# Side-chain replacements in a nanobody against a RelE/ParE family toxin

The target was a type II toxin-antitoxin system RelE/ParE family toxin from Sphingobacteriaceae.

Target sequence, possibly a single domain: MNHILRYSPDAETDLDEIDEYYTDISSSVVKNFFKEFFETIAFIEQDPKLFQVRYRGIRIAPMYRYPYGIHYIHNQNSITILRVLHTKRYFK

Starting nanobody, numbered sequentially along the chain: QVQLQESGGGLVQPGGSLRLSCAASGLTHDYYMMSWYRQAPGKERELVATTILAINWKQYADSVKGRFTISRDNAKNTVSLQMNSLKPEDTAVYYCNLNDLLDRDDTEYWGQGTQVTVSS

This is the structural model for those sequences.
């Protein structure tokens, strides 16, 4: 599937904050976070409708080892990553 | 196989600039973390700057913030390090490092290194 994948400025900011948080703990934790993050992105690219629409057309792909969800929309051949939020901060 | 080739090192006066490049070949996707490390004689290797090819994200060591800029050219699978306002303390061998973020075995690749010498 050839989807155009875009990251919103808010999602980029979310990732910077997560990076800062985990860097204070360990650099290996940051690397492992990004490994699972991009594994989850790959699931979305393979099947953008795999995760149900949760609100306002937005779908949430949960990460397995980290308490974060990837909030995205899928329109035709595009996927936009809107937010990467902690499970207790969903819907912000 | 993944191979990394660094270039751009050399001798420069304090306050000068250099631009390092790391060209990667054999990449099979975009989910790589590419980093610059450096090692001065008698010191441990230290992280200088990091980016991810797939996303606009960058991180710098405190000692180089505001002076060094990491950038990507994804069409050529190249990561560059622009080094401005160089100091004698920046003298080191600079290494390109690549981490495959999708590889379960946590595979890393290293370049051979390029010497940067800041001396009057």
């Amino acid at each position: 599937m050839n989807h155009i994948l875009r990251y919103s400025p808010d999602a980029e900011t979310d990732l910077d904050e997560i990076d800062e948080y985990y860097t204070d703990i360990s650099s290996s934790v940051v690397k492992n976070f990004f490994k699972e993050f991009f594994e989850t992105i790959a699931f979305i690219e393979q099947d953008p409708k795999l995760f149900q629409v949760r609100y306002r057309g937005i779908r949430i792909a949960p990460m397995y080892r980290y308490p974060y969800g990837i909030h995205y929309i899928h329109n035709q051949n595009s996927i936009t990553i809107l937010r990467v939020l902690h499970t207790k901060r969903y819907f912000k | 196989q993944v191979q990394l080739q660094e270039s751009g090192g050399g001798l420069v006066q304090p306050g000068g600039s250099l631009r390092l490049s790391c060209a990667a070949s054999g990449l099979t996707h975009d989910y790589y973390m590419m980093s610059w490390y450096r090692q001065a004689p008698g010191k441990e290797r230290e992280l200088v700057a990091t980016t991810i090819l797939a996303i606009n994200w960058k991180q710098y060591a405190d000692s180089v913030k505001g002076r060094f800029t990491i950038s990507r050219d994804n069409a050529k699978n190249t990561v560059s390090l622009q080094m401005n306002s160089l100091k004698p303390e920046d003298t080191a061998v600079y290494y390109c490092n690549l981490n495959d973020l999708l590889d379960r075995d946590d595979t890393e690749y290293w370049g051979q290194g390029t010497q940067v010498t800041v001396s009057s």

All structures and binding effects described here were computed, and none was measured.

## The loops over target Phe34 and Phe38

In trial 1, once Ile52 to Pro and Leu101 to Gln were made, the binder was predicted to grip the target about as tightly as the baseline, which remained the starting design. Pro52 lay against target Phe34 and Phe38, as isoleucine had. Gln101 kept leucine's contacts with target Lys35 and Phe38, reached Phe34 and added a hydrogen bond to the Lys35 backbone. Binder Asn99 lost its hydrogen bond to target Lys31, so gains and losses may have cancelled.

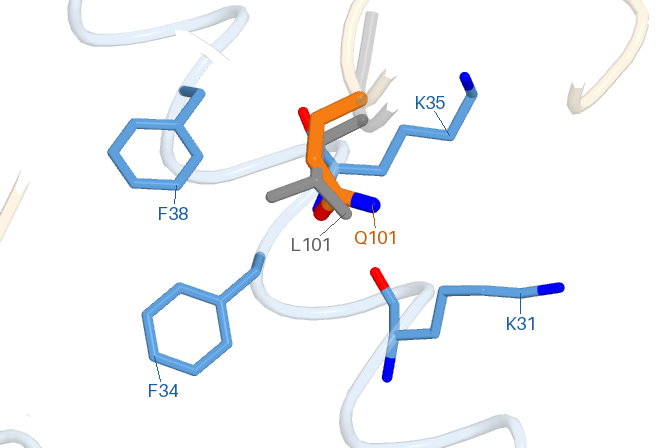
Leu101 to Gln near target Lys31, Phe34, Lys35 and Phe38, with the old side chain in gray, the new one in orange and the target's residues in blue. Dashes in these pictures mark polar contacts in a single prediction; the text counts only contacts that most of the models share.

With Trp57 to Asn and Leu102 to Ile in trial 2, predicted affinity decreased. Trp57 in CDR2 had covered target Asp19 and Phe34, and Leu102 in CDR3 had rested on target Phe38 and Glu39. The variant could not be placed reliably, so its contacts were unknown. Losing the large aromatic surface was a plausible cause, though not an isolated one.

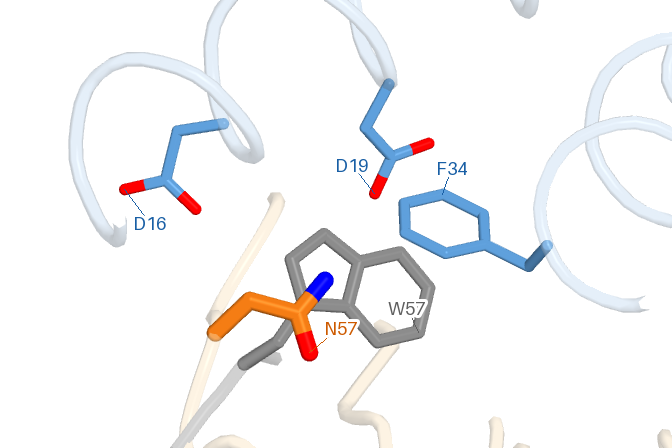
Trp57 to Asn near target Asp16, Asp19 and Phe34.

The variant of trial 3, Asn56 to Tyr with Leu101 to Tyr, was modelled as a worse binder than the baseline. Asn56 had only grazed target Glu12, whereas Leu101 had sat against target Lys35 and Phe38. No dependable complex emerged to show whether either new ring fitted.

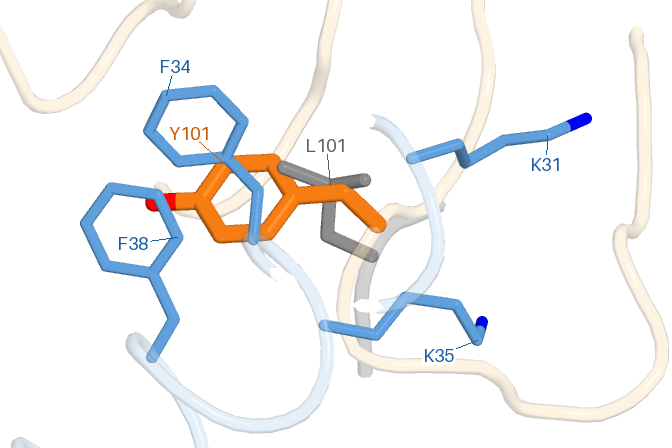
Leu101 to Tyr, laid onto the earlier design's pose, near target Lys31, Phe34, Lys35 and Phe38.

Trial 4 combined Ile55 to Leu with Leu101 to Phe, and the binder was expected to hold the target more loosely. Ile55 had occupied a hydrophobic patch formed by target Tyr7, Leu15 and Phe38. Both replacements kept nonpolar character but altered shape, and the uncertain model could not tell their effects apart.

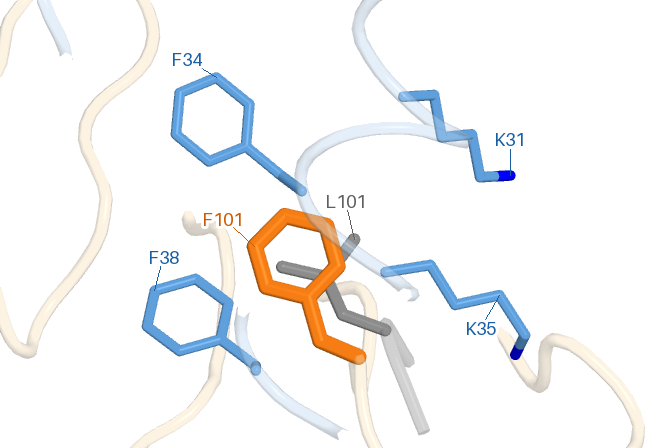
Leu101 to Phe near target Lys31, Phe34, Lys35 and Phe38.

Leu101 to Ile, made alone in trial 5, lowered predicted affinity and left the binding arrangement unresolved. Isoleucine matches leucine in size but branches closer to the main chain. That may have disturbed either the fit against target Phe38 or the hydrogen bond between this residue's backbone and target Lys35.

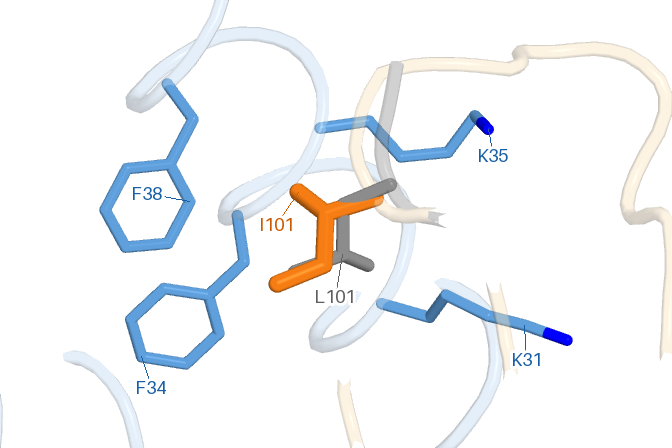
Leu101 to Ile, laid onto the earlier design's pose, near target Lys31, Phe34, Lys35 and Phe38.

In trial 6, Leu102 to Val with Asp103 to Thr gave a poorer predicted binder, with no trustworthy placement. Valine offered less reach toward target Phe38 and Glu39. Asp103 had bonded to target Lys35 through its backbone, and adjacent β-branched residues may have bent the loop away from that geometry.

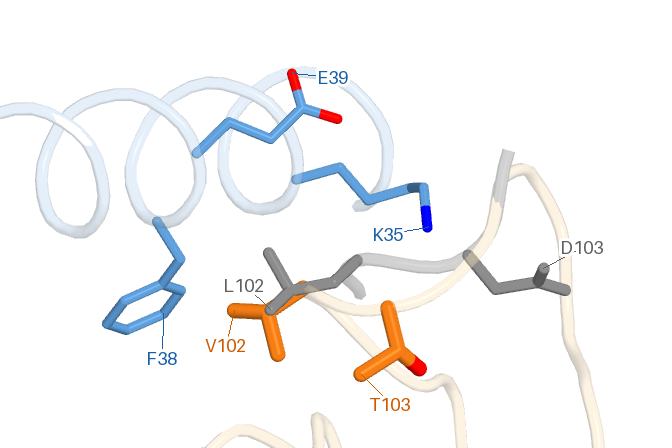
Leu102 to Val and Asp103 to Thr near target Lys35, Phe38 and Glu39.

Once Ile55 to Leu and Asp103 to Leu were made in trial 7, the computed grip was looser than the baseline's. The new contacts could not be established. Leu55 had now appeared in two weaker variants, casting suspicion on its fit against target Tyr7 and Leu15, but another replacement had accompanied it each time.

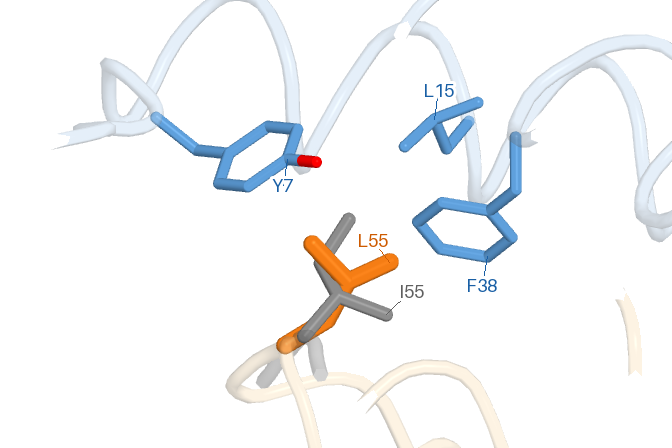
Ile55 to Leu near target Tyr7, Leu15 and Phe38.

## Target Glu45, Lys31 and the surface between them

With Tyr31 to Asp in trial 8, affinity was predicted to fall. Binder Tyr31 in CDR1 had leaned on target Phe38 and hydrogen-bonded to target Glu45. The variant had no well-defined orientation, but aspartate probably offered too little surface to the ring and brought a negative charge near the glutamate.

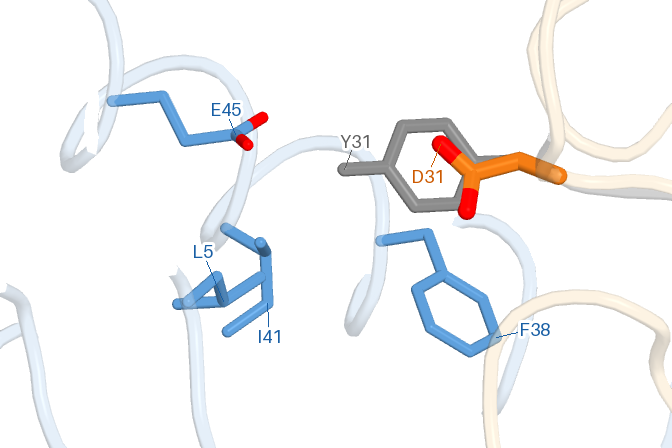
Tyr31 to Asp, laid onto the earlier design's pose, near target Leu5, Phe38, Ile41 and Glu45.

The trial 9 variant, Tyr31 to Ile with Leu101 to Arg, was a worse binder in the calculations. Isoleucine could not replace tyrosine's hydrogen bond to target Glu45, and arginine brought positive charge toward target Lys35. Either could have mattered, and the model was too uncertain to decide.

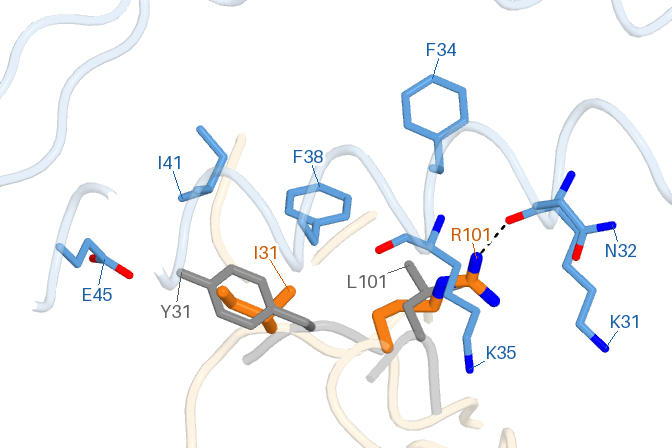
Leu101 to Arg and Tyr31 to Ile near target Lys31, Asn32, Phe34, Lys35, Phe38, Ile41 and Glu45.

After Asp106 to Glu in trial 10, the binder was expected to grip more loosely. Asp106 in CDR3 had formed a salt bridge with target Lys31. Glutamate kept the charge but added a methylene group, suggesting that reach mattered too, although no reliable structure confirmed this.

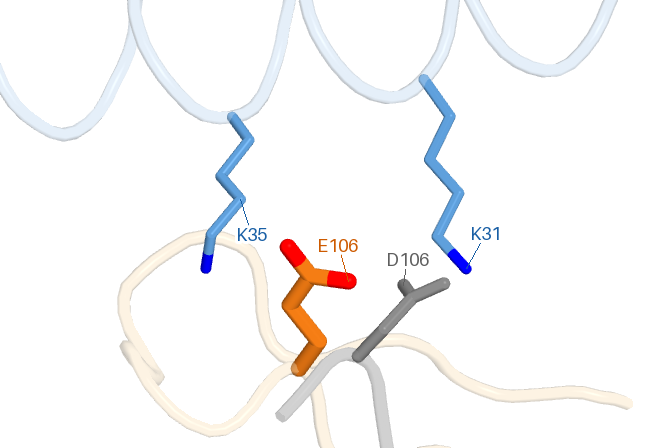
Asp106 to Glu near target Lys31 and Lys35.

Trial 11 paired Ile55 to Phe with Asp103 to Asn, and predicted affinity declined. The ring may have crowded isoleucine's place among target Tyr7, Leu15 and Phe38, while asparagine removed a negative charge near target Lys35. With the complex unresolved, both explanations remained conjecture.

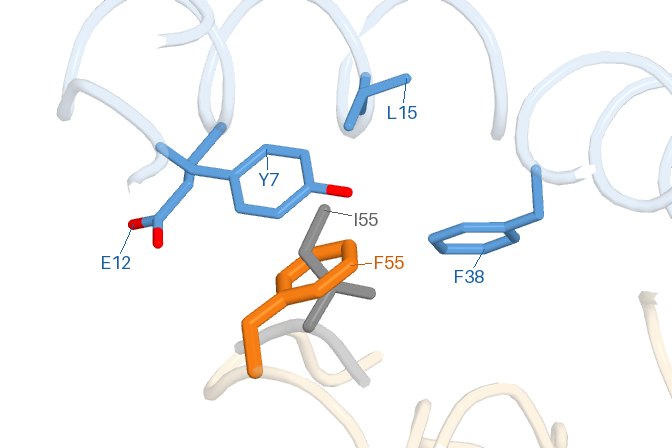
Ile55 to Phe near target Tyr7, Glu12, Leu15 and Phe38.

The Leu101 to Trp variant of trial 12 was computed to be a poorer binder than the baseline, and it found no convincing position on the target. The fused rings may have been too large for the space leucine had filled beside target Lys35 and Phe38.

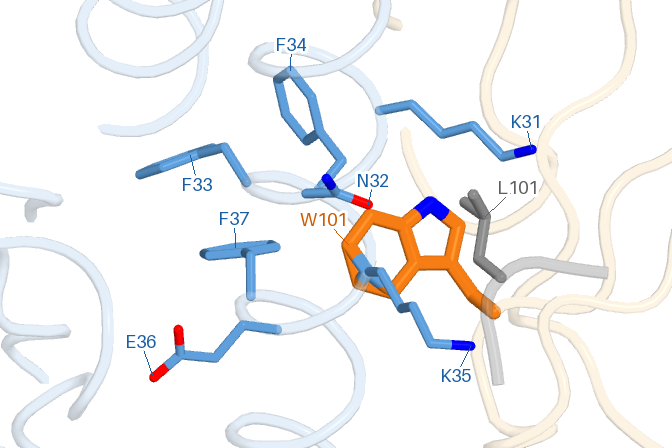
Leu101 to Trp near target Lys31, Asn32, Phe33, Phe34, Lys35, Glu36 and Phe37.

Once Tyr31 to Arg was made in trial 13, the binder was predicted to grip far more tightly, and this variant became the baseline. Arginine preserved the contact with target Phe38 and turned the hydrogen bond to target Glu45 into a salt bridge. Its long chain apparently served the ring while its charged tip served the acid, consistent with the loss seen with aspartate. Elsewhere, binder Met33 gained contact with target Lys31, and binder Leu102 lost contact with target Glu39.

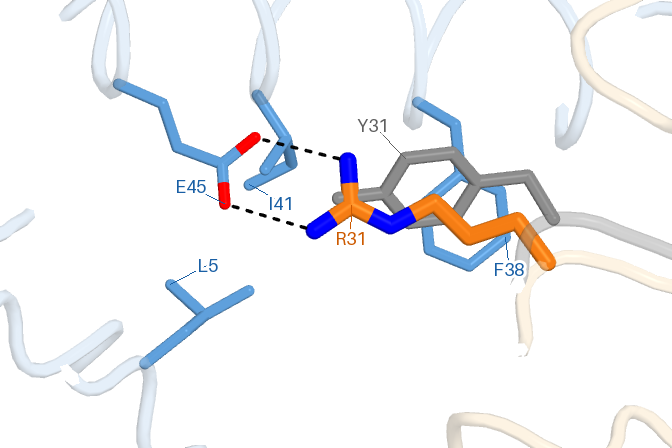
Tyr31 to Arg near target Leu5, Phe38, Ile41 and Glu45.

## The helical face around target Asp19, Lys35 and Phe38

With Leu101 to Phe and Asp103 to Ala in trial 14, predicted affinity stayed about level, and neither replacement was kept. Phe101 retained the contacts with target Lys35 and Phe38, and added contact with Phe34 and a backbone hydrogen bond to Lys35. Ala103 kept its own backbone bond to Lys35, which evidently did not require aspartate. Phenylalanine could therefore fit at position 101 in this setting, so the loss in trial 4 did not reflect a general intolerance of rings.

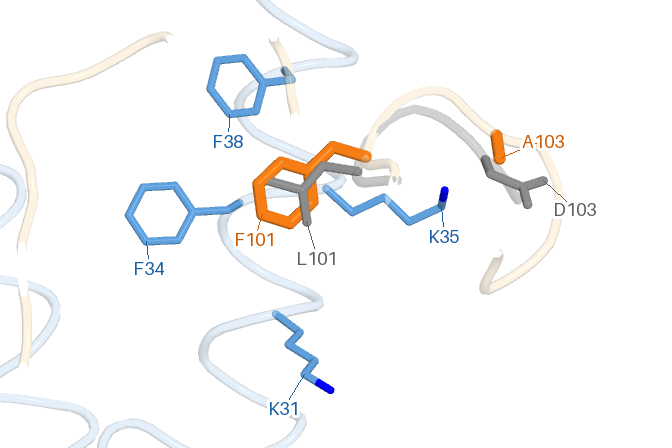
Leu101 to Phe and Asp103 to Ala near target Lys31, Phe34, Lys35 and Phe38.

The trial 15 variant, Trp57 to Phe with Gln59 to His, was a better predicted binder and became the baseline. Phe57 still covered target Asp19 and Phe34, but gave up tryptophan's contact with Asp16 and its hydrogen bond to Asp19. Gln59 had hydrogen-bonded to target Asp19 and Thr23. His59 kept the Asp19 bond and laid its ring against both residues, which may have improved the fit. Binder Met33 and Asn56 also settled against target Phe34 and Glu12, respectively, while binder Asn99 lost its hydrogen bond to target Lys31.

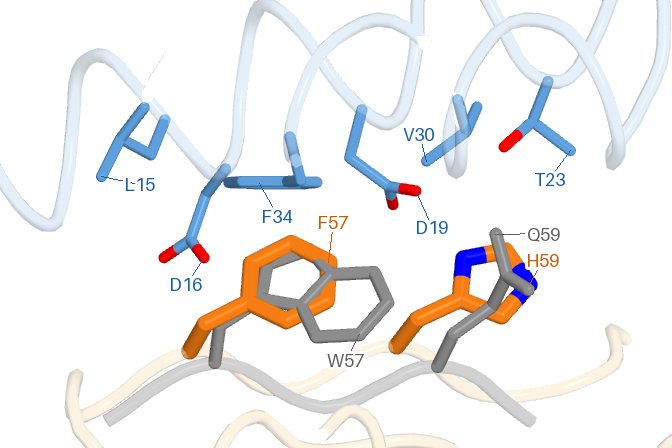
Trp57 to Phe and Gln59 to His near target Leu15, Asp16, Asp19, Thr23, Val30 and Phe34.

Once Asn56 to Ile and Asn99 to Pro were made in trial 16, the modelled grip became far looser. Position 56 still touched target Glu12 and position 99 still touched target Lys31, so the direct contacts explained little. Binder Ile55, however, lost contact with target Leu15 and Phe37, even as binder Leu102 gained it with Phe38. Proline's rigid backbone or the branched neighbour of Ile55 may have shifted the loops.

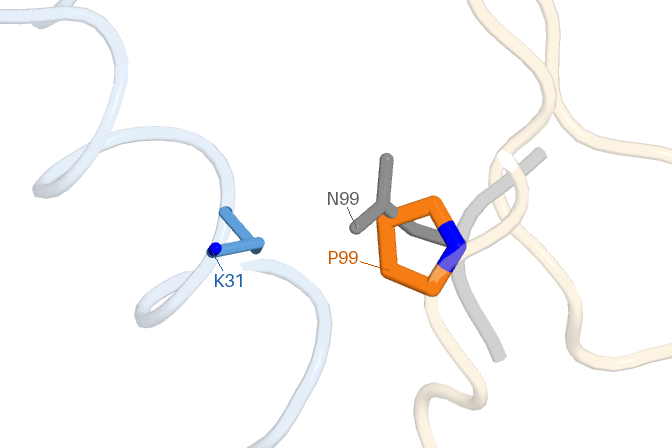
Asn99 to Pro near target Lys31.

With Leu102 to Met and Glu108 to Asp in trial 17, predicted affinity increased, and both replacements entered the baseline. Leu102 had by then only brushed target Phe38, whereas the longer, flexible methionine rested against it. Glu108 had no persistent contact, and Asp108 just reached target Lys31. Target Lys35 gained a hydrogen bond from binder Asn99 and lost a salt bridge with binder Asp106. Closer packing on Phe38 was a reasonable explanation, but neither replacement was tested alone.

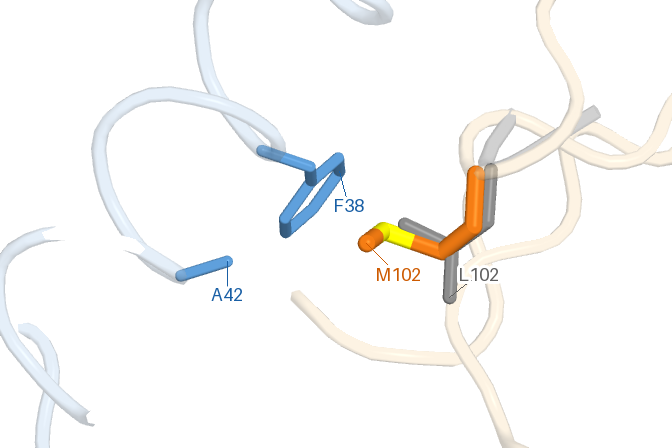
Leu102 to Met near target Phe38 and Ala42.

The Phe57 to Trp variant of trial 18 was predicted to be about as good a binder as the baseline, and phenylalanine stayed. Tryptophan extended beyond target Asp19 and Phe34 to Leu15, Asp16 and Val30, without evident benefit. This suggested that either ring sufficed and that His59 had supplied the gain in trial 15, although the background had since changed.

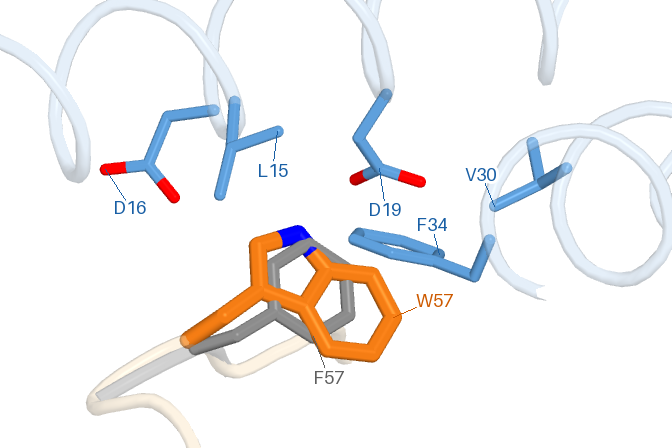
Phe57 to Trp near target Leu15, Asp16, Asp19, Val30 and Phe34.

After Arg31 to Leu in trial 19, the binder was expected to hold the target more loosely. Leucine still touched target Phe38 but could not pair with Glu45. Binder Ala54 and Met102 also lost contact with Phe38, although binder Asn56 gained a hydrogen bond to target Glu12. The salt bridge may thus have helped to seat the neighbouring loops.

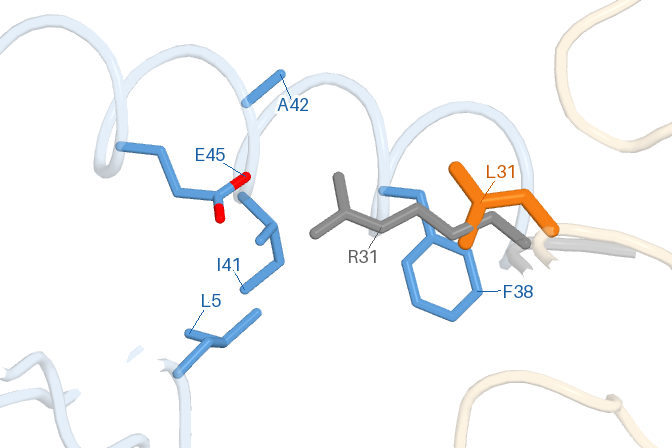
Arg31 to Leu near target Leu5, Phe38, Ile41, Ala42 and Glu45.

## The interface as a whole

The best design was that of trial 17, carrying Arg31, Phe57, His59, Met102 and Asp108. It was predicted to bind far better than the starting design, and its interface was modelled with confidence.

Final sequence: QVQLQESGGGLVQPGGSLRLSCAASGLTHDRYMMSWYRQAPGKERELVATTILAINFKHYADSVKGRFTISRDNAKNTVSLQMNSLKPEDTAVYYCNLNDLMDRDDTDYWGQGTQVTVSS

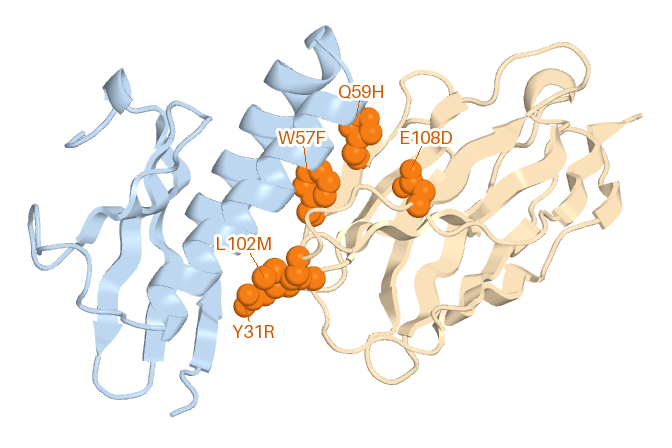
The whole final complex, with the target in pale blue, the binder in pale orange and the side chains that differ from the start as orange spheres.

The predictions favored nonpolar cover over target Phe34 and Phe38, supplied by binder Met33, Ile52, Ala54, Leu101 and Met102, with Ile55 extending it to target Tyr7 and Leu15. The clearest preference was at binder position 31, for a long, positive side chain able to touch Phe38 and pair with Glu45. Near target Asp19, they favored an aromatic residue at position 57 and probably histidine at 59. Binder Asp106 paired with target Lys31 and binder Arg104 with target Glu39, while the CDR3 backbone and Asn99 held target Lys35.

The predictions disfavored an acidic or purely aliphatic residue at binder position 31, isoleucine or tryptophan at 101, and glutamate at 106. Replacements of Ile55, asparagine at 57, β-branched residues at 102 and the combination of Ile56 with Pro99 also fared poorly, but only in paired changes, so the evidence against each was weaker.